# Editing an antibody Fv against a BrnT family toxin

The target is a BrnT family toxin from Cyanophyceae, or possibly one domain of it: MYVYTNNVDVVWDPEKARLNLKKHGVRFSDAETVLFDPNALTREDMDSEGEQRFVTVGMDAGDHILVVVYTYRGEYIRLISARSATKREISSRRLSKRRTGSTGML

The starting antibody Fv is: VH: EVQLVESGGGLVQPGGSLRLSCAASGFDFGEYDFNWVRQAPGKGLEWVSWIEDTGIVMYYADSVKGRFTISRDNAKNSLSLQMNSLRDEDTAVYYCARDGGGDDDEGPVVWGQGTTVTVSS VL: DIQMTQSPSSVSASVGDRVTITCRASQGIDDELAWYQQKPGKAPKFLIYAADNLDSGVPSRFSGSGSGTDFTLTISSLQPEDFATYYCLQNYDQVLTFGGGTKVEIK

Predicted starting complex, target first:
Amino acid sequence: MYVYTNNVDVVWDPEKARLNLKKHGVRFSDAETVLFDPNALTREDMDSEGEQRFVTVGMDAGDHILVVVYTYRGEYIRLISARSATKREISSRRLSKRRTGSTGML
Amino acid sequence: EVQLVESGGGLVQPGGSLRLSCAASGFDFGEYDFNWVRQAPGKGLEWVSWIEDTGIVMYYADSVKGRFTISRDNAKNSLSLQMNSLRDEDTAVYYCARDGGGDDDEGPVVWGQGTTVTVSS
Amino acid sequence: DIQMTQSPSSVSASVGDRVTITCRASQGIDDELAWYQQKPGKAPKFLIYAADNLDSGVPSRFSGSGSGTDFTLTISSLQPEDFATYYCLQNYDQVLTFGGGTKVEIK
Repeated sequence: MYVYTNNVDVVWDPEKARLNLKKHGVRFSDAETVLFDPNALTREDMDSEGEQRFVTVGMDAGDHILVVVYTYRGEYIRLISARSATKREISSRRLSKRRTGSTGML
Repeated sequence: EVQLVESGGGLVQPGGSLRLSCAASGFDFGEYDFNWVRQAPGKGLEWVSWIEDTGIVMYYADSVKGRFTISRDNAKNSLSLQMNSLRDEDTAVYYCARDGGGDDDEGPVVWGQGTTVTVSS
Repeated sequence: DIQMTQSPSSVSASVGDRVTITCRASQGIDDELAWYQQKPGKAPKFLIYAADNLDSGVPSRFSGSGSGTDFTLTISSLQPEDFATYYCLQNYDQVLTFGGGTKVEIK
């Protein structure tokens, strides 16, 4: 079962984490806990340079619904940004779970 | 005072590309999310895409996913829509629209005048 | 996607008439519904948010009501400048959807 694993390290640029906290009030250390939410919904996306990245909407350890953007760097995950989900994003997550009956995908 | 001005529309063949721009003034551009909304001749309004204030998260209508890319440049107060693999059904007036401020996501509130895209053989 | 069914598709009315336009969502959207007015050749104008809140500067003859799936826009006394097409929009889901529009014609 790969529901969770200590094999996947989560890393980030400290300056990006500082700027993210200032702008969004969300620490990357809290945001990484979203990646272990079994009810999180994740979609694959592309940035403006064509590089793959992932957007996860889920609950952190403090019961906040966040939007966490990240990419894979070899065997680890690098966080790019994290913020509170908007009202529409919360509603869309709720609808997606009801409509599909599945989790883990947006 | 608040203004949104679209540009970049024109005539293009099917399979072609166009890039639309929306120049914003009169408000703090970086504090707002934005939408593109289009309207085919004689038809109703259709939402196309949305972009977060930081430019990091984007959503698209299924009809344009993989073909259209929304982006923004907060330093230049501009919003863009790159349209690739254009089809006849993409013919429309394209509006940029500012979403509601702050935490409220009220949808399109302030609209530009629109720019016309015509996709024709 | 949430489907928005708007009716009637058109209405012809006299100045001073009460006009009612309806919008139905294919599933519950709480009060997350907006109304827009669009005149020929112009961009849409934002009228009402959260089902029943008038945007600043919108005349008080406009009102909105409803929650859940059934919503109405009412013009209590139609004026010549109200000739336009009206659209509802659900903004509950991140995939936004408009109703098909209602054209209001002044006799």

Numbering is sequential along each chain. Binder residues carry HC or LC for heavy or light chain, and residues without a prefix belong to the target. Structures and outcomes are all computed, so every verdict on binding is a prediction from a modeled interface.

The site is rich in positive charge. Its helical parts present K23 and H24, along with K87, R88, E89, S91, S92, R94 and L95. Its strands supply R43, R53 and R83, as well as the nonpolar V55, V67, V69 and I80.

Each candidate is built from and compared with the incumbent, the best design so far. Its edits carry forward only if it outperforms that design.

## HC E52→D, HC D99→Q and LC E32→L

Together, these edits have a negative predicted effect. HC D52 keeps the salt bridge to R83, but HC Q99 loses the one to R88 and LC L32 the one to K87. Removing those charges is a plausible cause, although other contacts also shift and no edit is isolated.

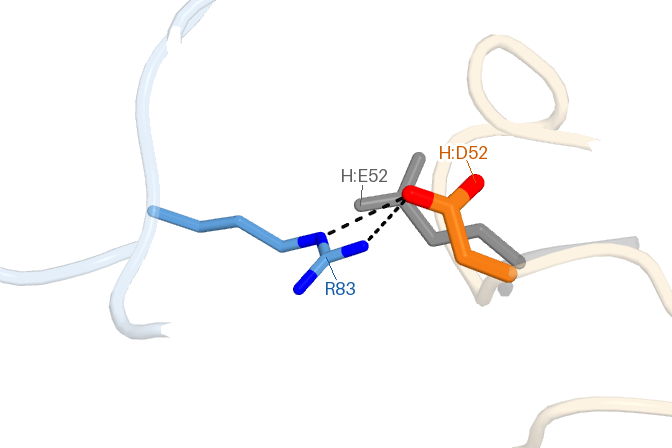
HC E52→D beside R83, with the old side chain gray, the new one orange and target residues blue. Throughout, dashed lines are the polar contacts of just the one model drawn; only those that persist from model to model count as bonds in the text.

## HC D99→E

Glutamate at HC 99 leaves the prediction about level. The salt bridge to R88 survives, suggesting that this position tolerates an extra methylene when the charge stays.

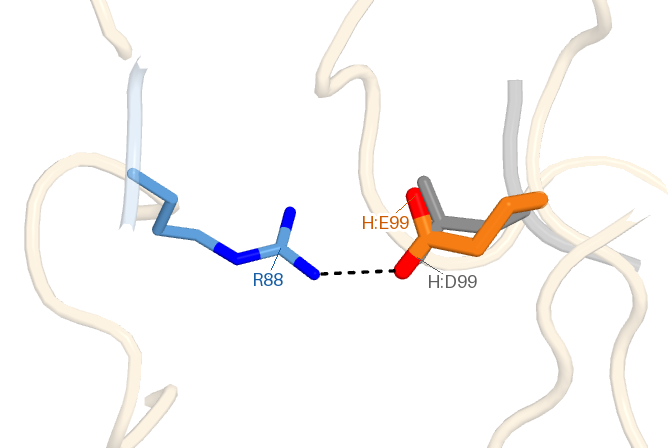
HC D99→E beside R88.

## LC L96→P

The proline candidate underperforms in silico. Leucine rests against R88, whereas proline only grazes it. Its shorter reach or its constraint on the loop backbone may be responsible.

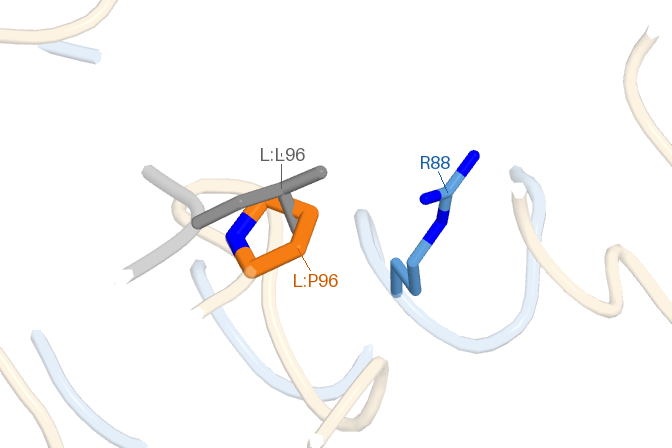
LC L96→P beside R88.

## LC Y92→F

This edit is roughly neutral in silico. Phenylalanine still lies against S91 and L95, but the hydrogen bond to R94 goes, as does one from LC Q94 to R88. The tyrosine hydroxyl appears dispensable.

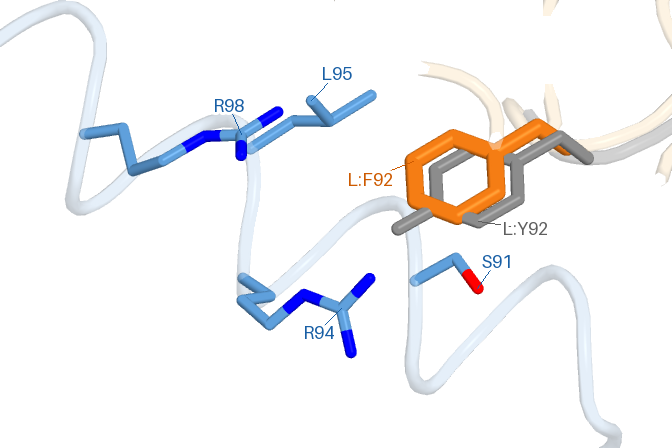
LC Y92→F with S91, R94, L95 and R98.

## LC D93→V

With valine at LC 93, the candidate outperforms in silico and becomes the incumbent. Aspartate hydrogen-bonds to S92 and touches L95, while valine sits against S91 and S92. A branched, nonpolar side chain may fit this helix surface without the cost of stripping water from a charge. Elsewhere, HC Y59 gains contact with L106, and the losses include the salt bridge from HC D53 to K23.

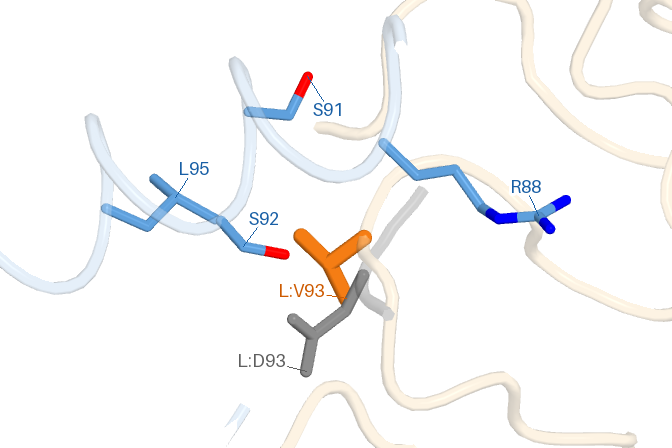
LC D93→V with R88, S91, S92 and L95.

## HC I56→L, HC V57→I and LC V93→A

The predicted effect of this combination is negative. HC I57 makes firmer contact with V67 and V69. However, HC L56 loses isoleucine's backbone hydrogen bond to R53 and its close fit with V69 and S81, and LC A93 gives up valine's hold on S91 and S92. Alanine may be too small, but this candidate cannot separate the effects.

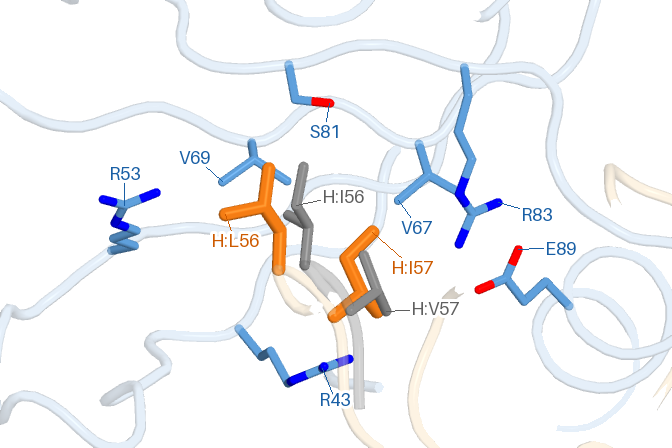
HC V57→I and HC I56→L with R53, V67, V69 and S81.

## HC I56→Q

Glutamine here underperforms by a wide margin in silico. Isoleucine meets V69 and S81, but the variant cannot be placed reliably, so its contacts are unknown. A polar amide probably suits the surface around V69 poorly.

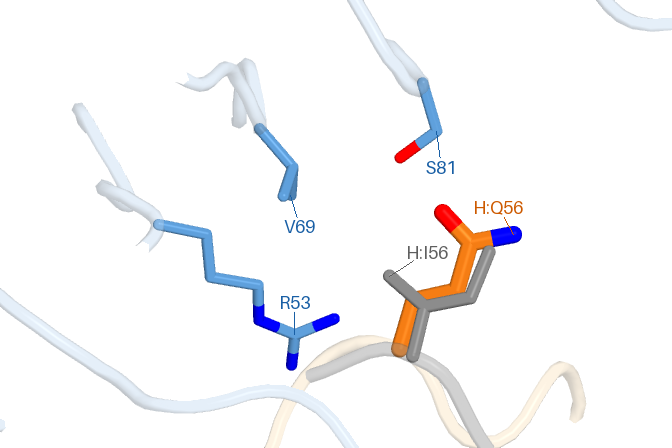
HC I56→Q laid onto the earlier pose, near R53, V69 and S81.

## HC E52→W, HC V57→R and HC D105→L

These edits have a strongly negative predicted effect, and no dependable bound arrangement emerges. They remove the acid paired with R83 and the aspartate that hydrogen-bonds to T86 and the backbone of K87 and R88. They also add a positive charge near target arginines. Any of these could contribute.

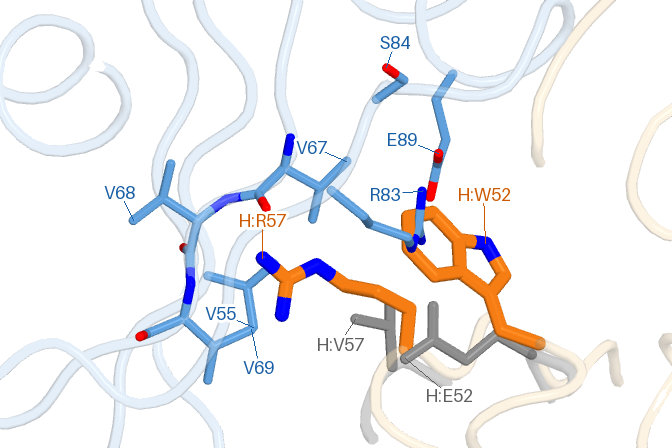
HC V57→R and HC E52→W laid onto the earlier pose, near V55, V67, V69 and R83.

## LC L96→F

The phenylalanine candidate underperforms badly in silico. Its placement is too uncertain to show what replaces leucine's contact with R88. A rigid aromatic ring may not fit the available space.

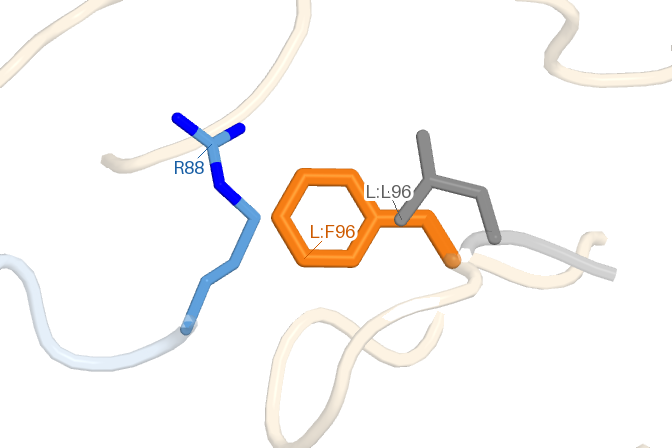
LC L96→F beside R88.

## HC I56→R

For arginine at HC 56, the predicted effect is strongly negative. There is no trustworthy pose to inspect. As with glutamine, a polar group replaces the hydrocarbon next to V69, and repulsion from R53 could add to the cost.

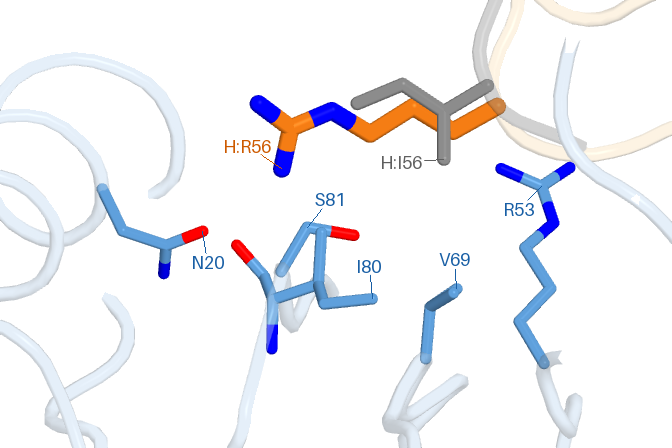
HC I56→R laid onto the earlier pose, near R53, V69, I80 and S81.

## HC T54→E, HC D99→N and LC N91→Y

This candidate underperforms in silico. HC E54 keeps threonine's contact with K23 and adds a hydrogen bond to H24, while LC 91 only brushes R88 before and after. HC N99 loses the R88 salt bridge. That echoes the earlier glutamine and suggests the charge matters, though neither amide is tested alone.

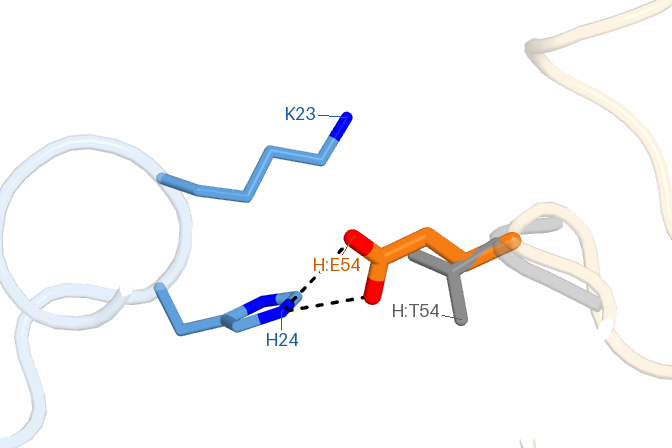
HC T54→E with K23 and H24.

## HC Y59→W, HC D105→N and HC E106→D

The combined predicted effect is negative. HC W59 still meets R43, but loses tyrosine's hydrogen bond to E89 and its contact with L106. HC N105 keeps none of aspartate's bonds to T86, K87 and R88, and HC D106 loses a faint contact with R88. Backbone NH groups at the start of a helix favor a carboxylate, which may explain why asparagine lets go.

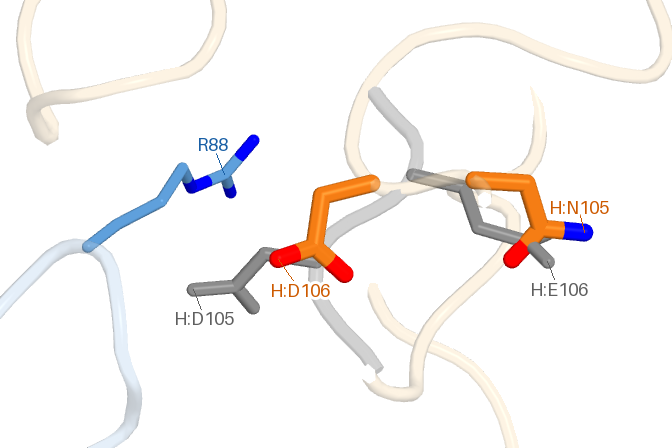
HC D105→N and HC E106→D beside R88, with the old binder laid onto the new pose.

## HC E52→D, HC T54→D and LC D55→E

This set outperforms in silico, and all three edits pass into the new incumbent. Where threonine simply touches K23, HC D54 forms a salt bridge with it and hydrogen-bonds to H24. HC D52 retains the R83 salt bridge, and LC 55 has no lasting target contact in either form. HC G30 also gains a backbone hydrogen bond to K23. The new pairing around K23 is an attractive explanation, but the credit belongs to the set.

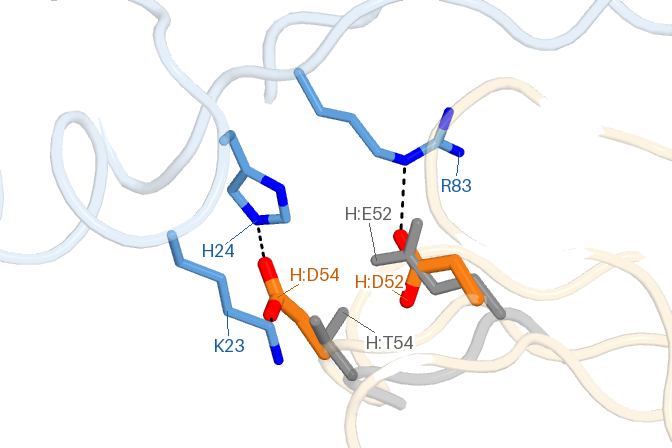
HC T54→D and HC E52→D with K23, H24 and R83.

## HC I56→L

On its own, this edit has a positive predicted effect and joins the incumbent. The contacts do not explain why: isoleucine touches V69 and makes a backbone hydrogen bond to R53, whereas leucine only skims R53, V69, I80 and S81. The same edit appears in an earlier losing combination, so a group's result need not hold for each member.

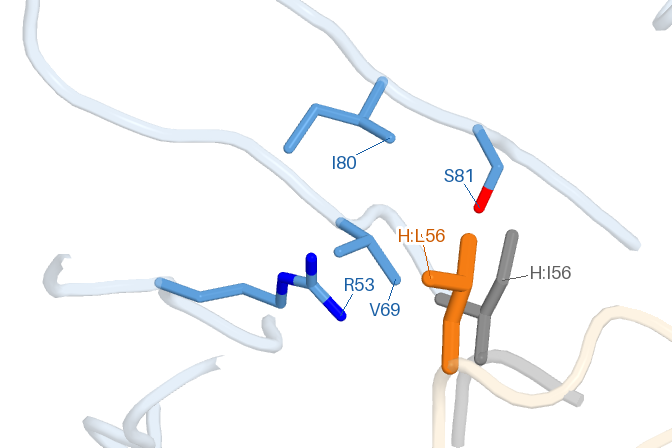
HC I56→L with R53, V69, I80 and S81.

## LC Q27→E

The prediction hardly moves with glutamate at LC 27, so the edit is not kept. A glancing contact with L95 gives way to a salt bridge with R99. Charge pairs at an interface's edge often add little, because water competes for both partners.

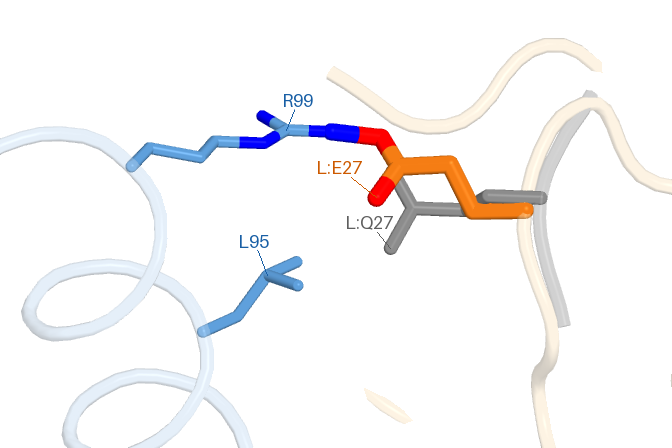
LC Q27→E with L95 and R99.

## HC M58→W

Tryptophan roughly ties with the incumbent in silico, and methionine stays. The backbone hydrogen bond to R43 persists, and the ring adds contact with D45 and R53. This position may contribute mainly through its backbone.

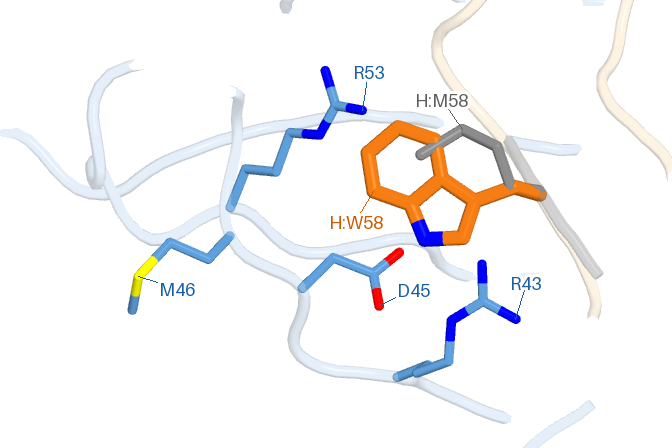
HC M58→W with R43, D45, M46 and R53.

## HC D52→N, HC D54→L and HC G107→E

With these edits the candidate underperforms severely in silico and has no reliable pose. It removes the acids paired with R83 and K23, and replaces a glycine near R88. Lost charge pairing and a disturbed loop are both possible causes.

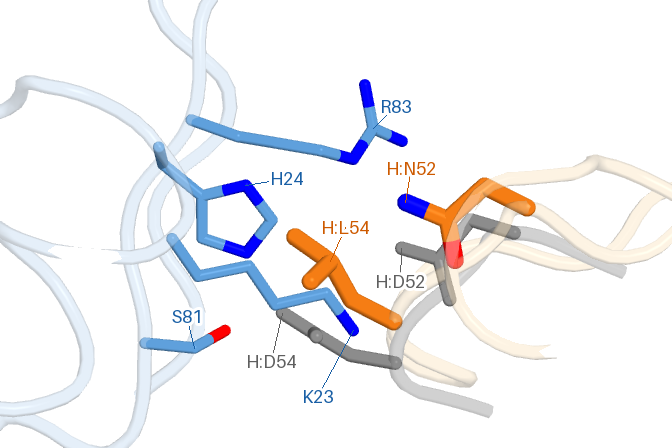
HC D54→L and HC D52→N laid onto the earlier pose, near K23, H24, S81 and R83.

## LC L96→W

The predicted effect of tryptophan at LC 96 is strongly negative. Like leucine, it lies against R88, but HC D105 loses its hold on T86 and LC N91 its hydrogen bond to R88. The bulky ring may displace its neighbors, which would also fit the phenylalanine result.

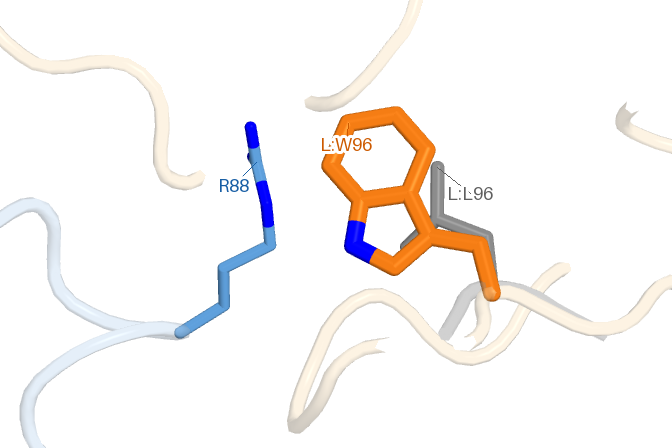
LC L96→W beside R88.

## The resulting design and what the target favors

The best design carries HC E52→D, HC T54→D, HC I56→L, LC D55→E and LC D93→V. It far outperforms the start in silico, and its interface is modeled with confidence.

Its sequence is: VH: EVQLVESGGGLVQPGGSLRLSCAASGFDFGEYDFNWVRQAPGKGLEWVSWIDDDGLVMYYADSVKGRFTISRDNAKNSLSLQMNSLRDEDTAVYYCARDGGGDDDEGPVVWGQGTTVTVSS VL: DIQMTQSPSSVSASVGDRVTITCRASQGIDDELAWYQQKPGKAPKFLIYAADNLESGVPSRFSGSGSGTDFTLTISSLQPEDFATYYCLQNYVQVLTFGGGTKVEIK

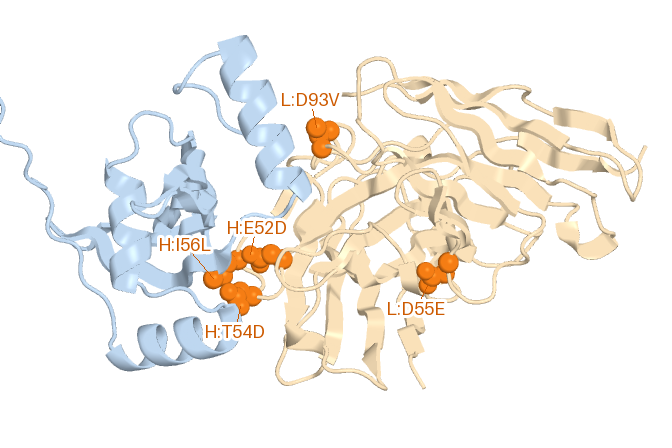
The final complex, with the target pale blue, the binder pale orange and side chains that differ from the start as orange spheres.

The predictions favor acids facing the target's basic residues: HC 52 at R83, HC 54 at K23 and H24, HC 99 at R88, and LC 32 at K87. They also favor aspartate at HC 105, against T86 and the start of the helix. Either acid maintains the salt bridge at HC 52 and HC 99. Every candidate that removes charge from these positions underperforms, though each includes several edits.

Around those charges, the predictions favor moderately sized aliphatic side chains: leucine at HC 56, valine at LC 93 and leucine at LC 96. Tyrosine and phenylalanine serve about equally at LC 92, and tyrosine at HC 59 preserves the hydrogen bond to E89. The substitutions to avoid are glutamine or arginine at HC 56 and proline or an aromatic ring at LC 96. Extra contacts at LC 27 or HC 58 bring no clear predicted gain.